Engineer: The site on this CheW-like domain-containing protein from Sandaracinus amylolyticus mixes greasy strand residues with charged side chains and exposed backbone. How does a nanobody cover the first while satisfying the rest?

The target is: MSRVVLLSHDGVRCALPASQVVRASGSGSDDERPVALFRREPDASVRDVRSLWVRTGAGERRVDCAEARFDWLSEERLFALPDLLRDAMALPHVVGVAEMDDVGLVWLVDLDLFSGSSAR

The starting nanobody, numbered sequentially rather than by an antibody scheme, is: QVQLVESGGGLVQAGGSLRLSCAASGFTLDNYDMYWYRQAPGKEREWVAAIDWSDGDTRYADSVKGRFTISRDNAKNTVYLQMNSLKPEDTAVYYCNVKRYRSFATKDSYWGQGTQVTVSA

Predicted structure:
Amino acid sequence: MSRVVLLSHDGVRCALPASQVVRASGSGSDDERPVALFRREPDASVRDVRSLWVRTGAGERRVDCAEARFDWLSEERLFALPDLLRDAMALPHVVGVAEMDDVGLVWLVDLDLFSGSSAR
Amino acid sequence: QVQLVESGGGLVQAGGSLRLSCAASGFTLDNYDMYWYRQAPGKEREWVAAIDWSDGDTRYADSVKGRFTISRDNAKNTVYLQMNSLKPEDTAVYYCNVKRYRSFATKDSYWGQGTQVTVSA
Repeated sequence: MSRVVLLSHDGVRCALPASQVVRASGSGSDDERPVALFRREPDASVRDVRSLWVRTGAGERRVDCAEARFDWLSEERLFALPDLLRDAMALPHVVGVAEMDDVGLVWLVDLDLFSGSSAR
Repeated sequence: QVQLVESGGGLVQAGGSLRLSCAASGFTLDNYDMYWYRQAPGKEREWVAAIDWSDGDTRYADSVKGRFTISRDNAKNTVYLQMNSLKPEDTAVYYCNVKRYRSFATKDSYWGQGTQVTVSA
């Protein structure tokens, strides 16, 4: 079992190691652009109304999200992405998927591997 | 030197209770999630309970829900497992484990040496 933060970012459900989340705030932080974790076209119906401040390999960053909570992740339900697939996606911080009860599949994001090259 | 020492194991009749303790030395339990595991003879080690270091949220294996309670006392640098309504199937060596995840793949993890719990019919 590991402790995670489960969130929705750009309409994508994902989990972060809880140790990588520094604090939460409301949306509308004015001085830094939020990072984009995935290469998706924005969905106008998605409203990421919360901000998480996170520790990344590129320093502290803001991730905008909807529905952020702490949860427990069973290691038996983790499926790692092979390095070749992760390299082909060009999203080195996306490291796997997990099946979580009552949620379904979520992407596993390790922000220690976030380099800042995906910043908007 | 980091050490975890379990105590409170023993022989008990079915329906009885025991309280296990796990004392840490050489470090503080702050910033570590705390766990109990058990291993019955001839079986793989299995997870029993967890407690979050920051908010105290707990989770239990289905086989012990409603009977076992994990807790902590930060001032005593100690984690506890209260075991009630014990069954012969709970007979195992119980291990204290603490973990601090830096990522999904990287953690600091420490294990105690274990304490025997034997539940007779």

Analyst: All structures and outcomes here are computed, not measured. At the start, the binder's CDR2 surrounds target Arg3 and Trp72, its Tyr35 and Trp47 meet target Met1, and Phe104 in CDR3 lies on a hydrophobic patch. Each trial edits the incumbent, the best design so far.

Engineer: First comes D52N in CDR2. Asp52 rests against target Arg3 and Trp72 and forms a salt bridge with the arginine. What does the amide do?

Analyst: The design ranks higher and becomes the incumbent. Asn52 keeps the packing without the salt bridge, and binder Tyr35 gains contact with Trp72. Binder Asp55 and Asp57 also pair with Arg3 at the start, so this charge may be dispensable, though that alone doesn't explain a gain.

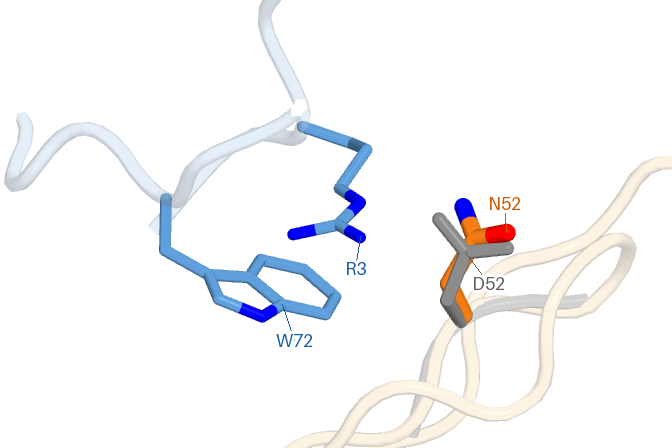
D52N beside target Arg3 and Trp72, with the old side chain gray, the new one orange and target residues blue. Throughout, dashed lines are the polar contacts of just the one model drawn; some don't hold up in repeat predictions, and the text doesn't count them.

Engineer: What about N52M with D57Y? Both CDR2 residues contact target Arg3 and Trp72, and Asp57 forms a salt bridge to the former and a hydrogen bond to the latter.

Analyst: That pair is far less likely to bind, by the model, and has no reliable pose. Bulkier side chains may crowd the site while removing a useful charge, but their effects can't be separated.

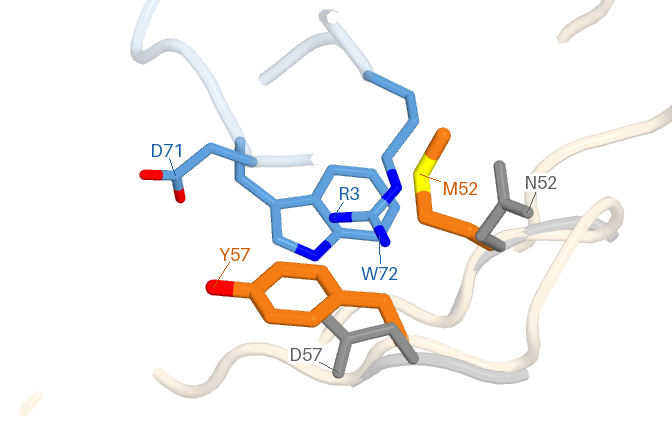
N52M and D57Y laid onto the earlier pose, with target Arg3, Asp71 and Trp72.

Engineer: And D57P alone, replacing the same link to Arg3 and Trp72?

Analyst: It ranks far lower, with no trustworthy placement. Proline can make neither of the aspartate's polar bonds, and it constrains the backbone. Either could be responsible.

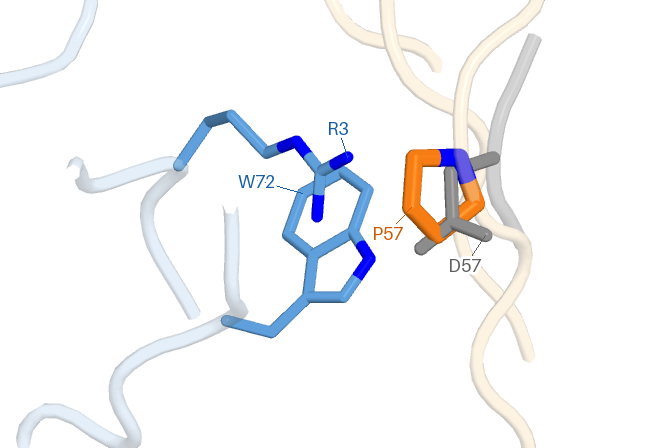
D57P laid onto the earlier pose, with target Arg3 and Trp72.

Engineer: Next are Y35A and F104E. Tyr35 in CDR1 hydrogen-bonds to the target's Met1 backbone and touches Met1 and Trp72. Phe104 contacts target Leu16, Pro17, Leu73, Val95, Leu108 and Val109.

Analyst: Together they are predicted to be very harmful, and the pose becomes uncertain. Burying a carboxylate among hydrocarbons is usually costly, and alanine gives up the tyrosine's ring and hydroxyl, so both are suspects.

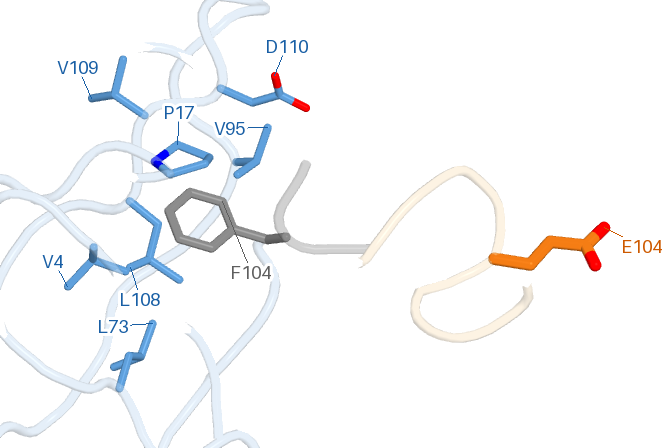
F104E laid onto the earlier pose, with target Val4, Pro17, Leu73, Val95, Leu108, Val109 and Asp110.

Engineer: How does N52V with D57Y fare, at the positions facing target Arg3 and Trp72?

Analyst: Much lower in rank, again without a dependable pose. Valine is smaller than methionine, yet the result is similar. Every replacement of Asp57 so far does badly, which suggests its carboxylate matters, although tyrosine never appears alone.

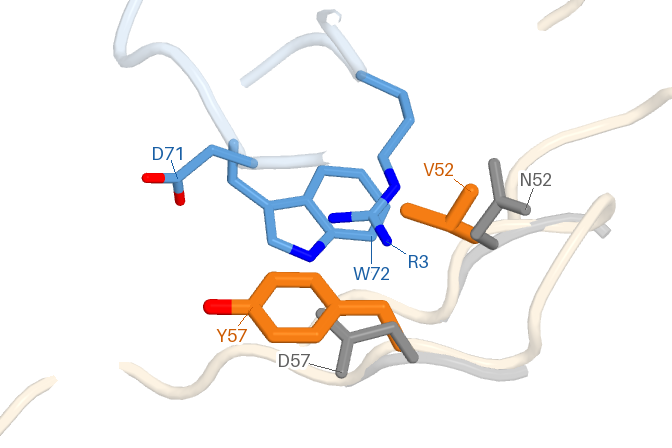
N52V and D57Y laid onto the earlier pose, with target Arg3, Asp71 and Trp72.

Engineer: Now take D33N and S103G. Asp33 in CDR1 leans on target Trp72, while Ser103 in CDR3 only grazes target Pro17, Gln20 and Asp110.

Analyst: These are predicted to be helpful, and both enter the incumbent. Asn33 and Gly103 keep their predecessors' contacts. Binder Tyr101 gains packing against target Glu75, and Phe104 against Asp110. Meanwhile Tyr35 loses its packing with Met1 and Trp72, and Tyr101 its backbone bond to target Ser19. A neutral amide may suit the tryptophan better, or glycine may let CDR3 settle; this trial can't say which.

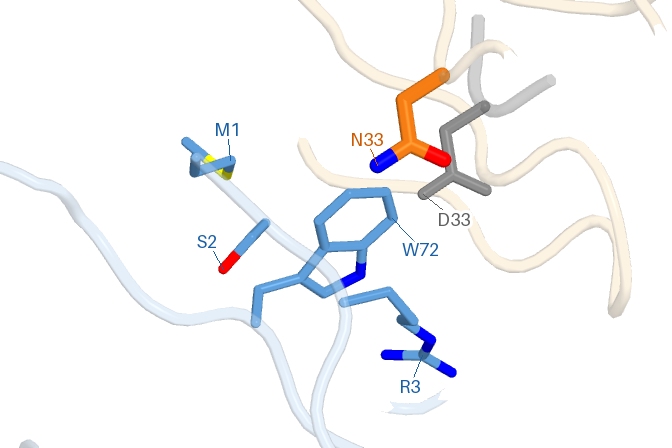
D33N with target Met1, Ser2, Arg3 and Trp72.

Engineer: What does S54R do? Ser54 in CDR2 has no lasting contact with the target.

Analyst: The rank is about the same, so the incumbent stays. Arg54 only brushes target Ala18, Ser19 and Val21, and binder Asn33 loses its packing against Trp72. Reach alone seems to add little.

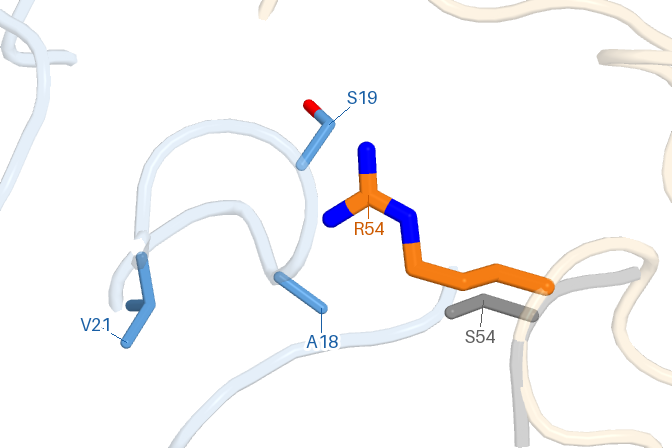
S54R with target Ala18, Ser19 and Val21.

Engineer: Suppose S54R comes with T106V. Ser54 is still unengaged, and Thr106 in CDR3 just skims target Glu75.

Analyst: This combination is more likely to bind, by the model, and is carried forward. Arg54 now hydrogen-bonds to the backbone of target Ala18, Val21 and Val22, a natural role for a guanidinium group. Val106 still only skims Glu75, and Asn33 again loses its Trp72 packing. Since arginine alone makes no difference, valine seems to contribute, perhaps indirectly, but its contacts don't show how.

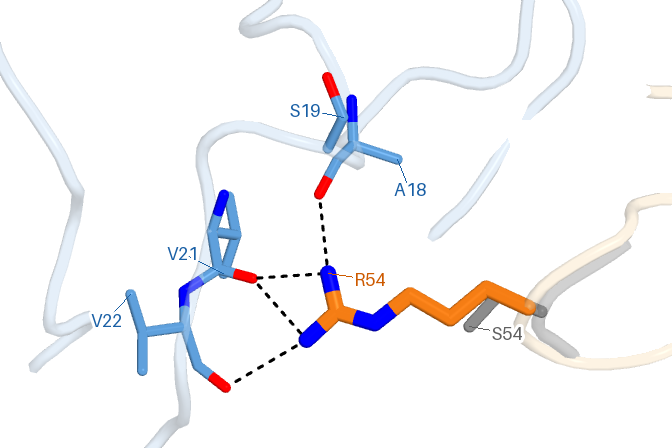
S54R with target Ala18, Ser19, Val21 and Val22.

Engineer: What of N33T with I51M? Asn33 now lightly touches target Met1, Ser2, Arg3 and Trp72, and Ile51 in CDR2 scarcely meets Trp72.

Analyst: The variant ranks far below the incumbent. Thr33 sits against Trp72, and Met51 remains marginal. The contacts don't explain the drop, and neither edit can be singled out.

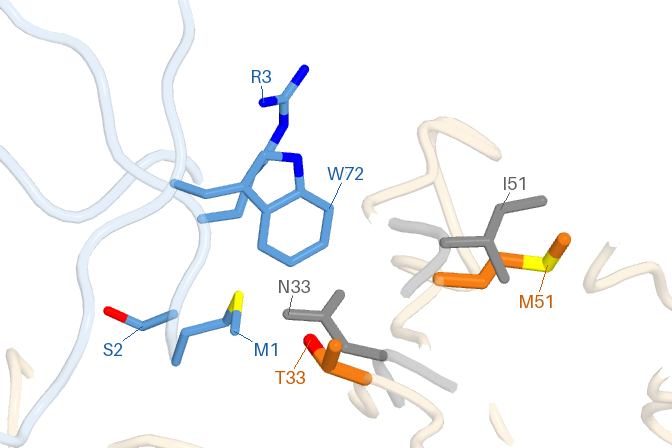
N33T and I51M with target Met1, Ser2, Arg3 and Trp72.

Engineer: And D55S, where the CDR2 aspartate forms a salt bridge with target Arg3?

Analyst: The model makes binding much less likely. Ser55 holds no steady contact, the pose shifts, and binder Asp57 loses its hydrogen bond to Trp72. A negative charge here probably helps hold CDR2 in register.

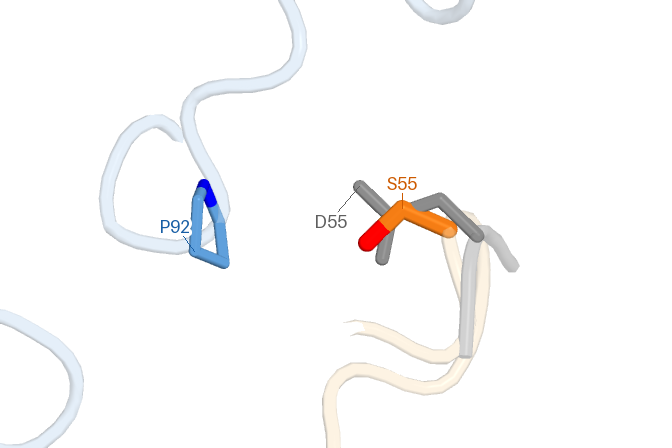
D55S with the old binder laid onto the new pose, and target Pro92.

Engineer: Consider Y35W with F104L. Tyr35 bonds to the target's Met1 backbone, and Phe104 covers its hydrophobic patch, now including Val4 and Ala15.

Analyst: The prediction is severely harmful, with no well-defined pose. Leucine may underfill the patch, and tryptophan lacks the tyrosine's hydroxyl and needs more room. Either might account for it.

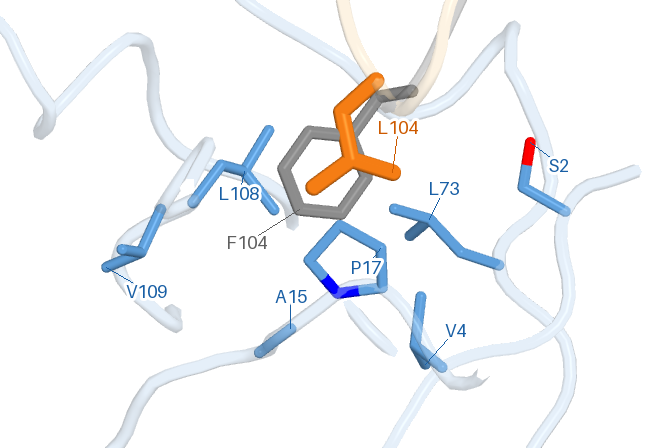
F104L with target Ser2, Val4, Ala15, Pro17, Leu73, Leu108 and Val109.

Engineer: How about D55E with F104W, changing the salt bridge to target Arg3 and the ring on that same patch?

Analyst: They are predicted to be harmless, and the incumbent stands. Glu55 keeps the salt bridge and lies against target Arg3 and Phe70. Trp104 covers most of the patch, trades Val95 for Ser2 and Leu78, and hydrogen-bonds to the Val109 backbone. Binder Asn33 and Tyr35 gain packing, but Arg54 loses its bonds to Ala18 and Val21, and Tyr101 its packing with Met1. Keeping an acid and an aromatic ring plausibly preserves the essentials, with gains and losses cancelling.

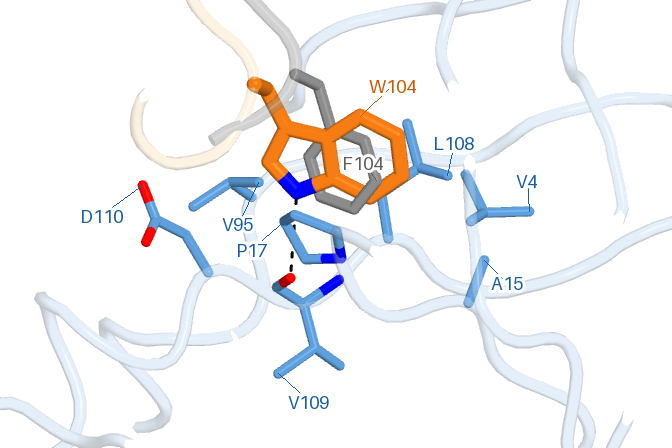
F104W with target Val4, Ala15, Pro17, Val95, Leu108, Val109 and Asp110.

Engineer: G103S restores the starting residue, where glycine has only glancing contact with target Pro17, Gln20 and Asp110. What follows?

Analyst: Its rank is essentially unchanged, and glycine stays. Ser103 meets Asp110 and hydrogen-bonds to it, perhaps merely replacing a bond to water. This hints that D33N drives the earlier paired gain, though the background now differs.

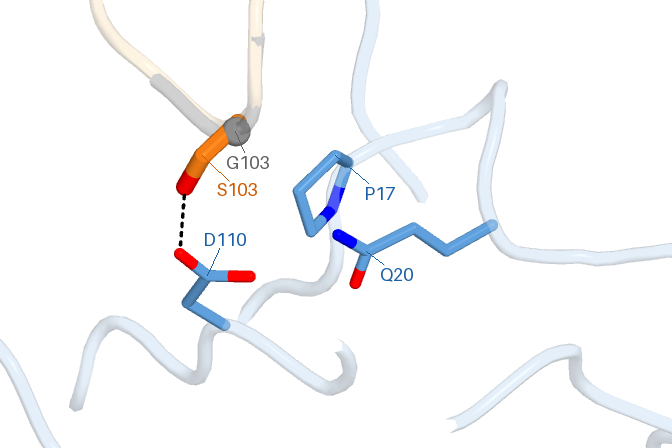
G103S with target Pro17, Gln20 and Asp110.

Engineer: And T58A? Thr58 in CDR2 makes only faint contact with target Trp72.

Analyst: Binding is about as likely as before, by the model, and the edit isn't kept. Ala58 has no stable target contact, so this side chain seems to matter little.

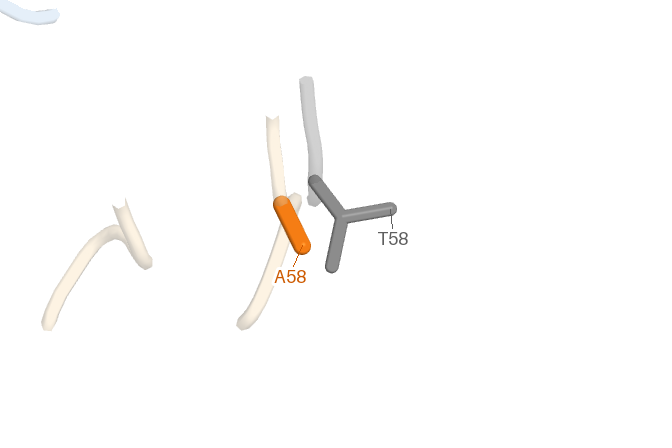
T58A, with no target residue close enough to be drawn.

Engineer: What happens with N52D, a reversion of the asparagine lying against target Arg3 and Trp72?

Analyst: It ranks level with the incumbent, which keeps Asn52. Asp52 retains the packing and regains the salt bridge. The amide's early advantage apparently depends on the surrounding sequence, and this salt bridge brings no clear benefit in either setting.

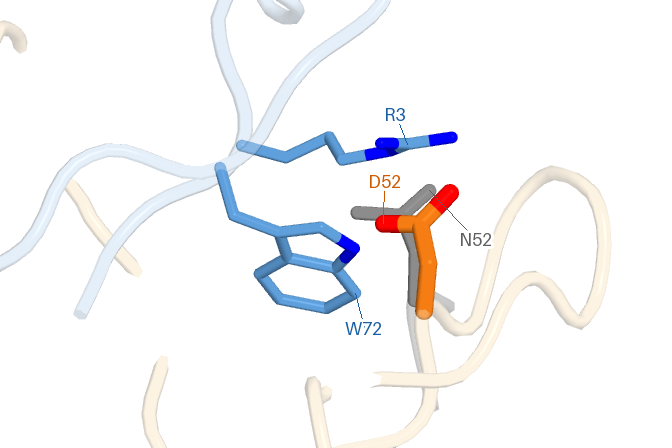
N52D with target Arg3 and Trp72.

Engineer: Which design is best overall?

Analyst: The one carrying D33N, D52N, S54R, S103G and T106V. It ranks far higher than the start, though its predicted interface is only moderately confident.

Its sequence is: QVQLVESGGGLVQAGGSLRLSCAASGFTLDNYNMYWYRQAPGKEREWVAAINWRDGDTRYADSVKGRFTISRDNAKNTVYLQMNSLKPEDTAVYYCNVKRYRGFAVKDSYWGQGTQVTVSA

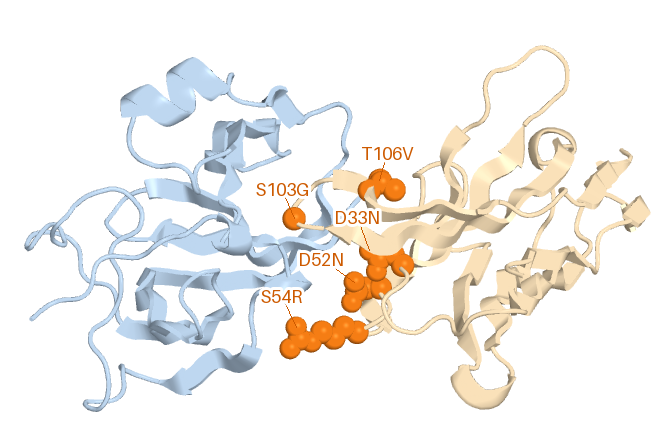
The final complex, with the target pale blue, the binder pale orange and side chains that differ from the start as orange spheres.

Engineer: So what does this target want from a binder?

Analyst: The predictions favor acids around target Arg3: Asp57, which also bonds to Trp72, and Asp55, where glutamate is tolerated alongside Trp104. Binder position 52 accepts asparagine or aspartate, with Ala50 and Arg59 also lining Trp72. They favor a large aromatic at 104 for the hydrophobic patch, and Arg54, accompanied by Val106, for the backbone around target Val21. In the best design, Tyr35 and Tyr101 bond to the target's Met1 backbone, Tyr101 also to Glu75, and Trp47 covers Met1. Positions 58 and 103 tolerate the small residues tried.

The predictions disfavor losing the acid at 55 or 57. They also warn against hydrophobic residues at 52, glutamate or leucine at 104, replacing Tyr35, and N33T with I51M, though that evidence comes only from paired edits.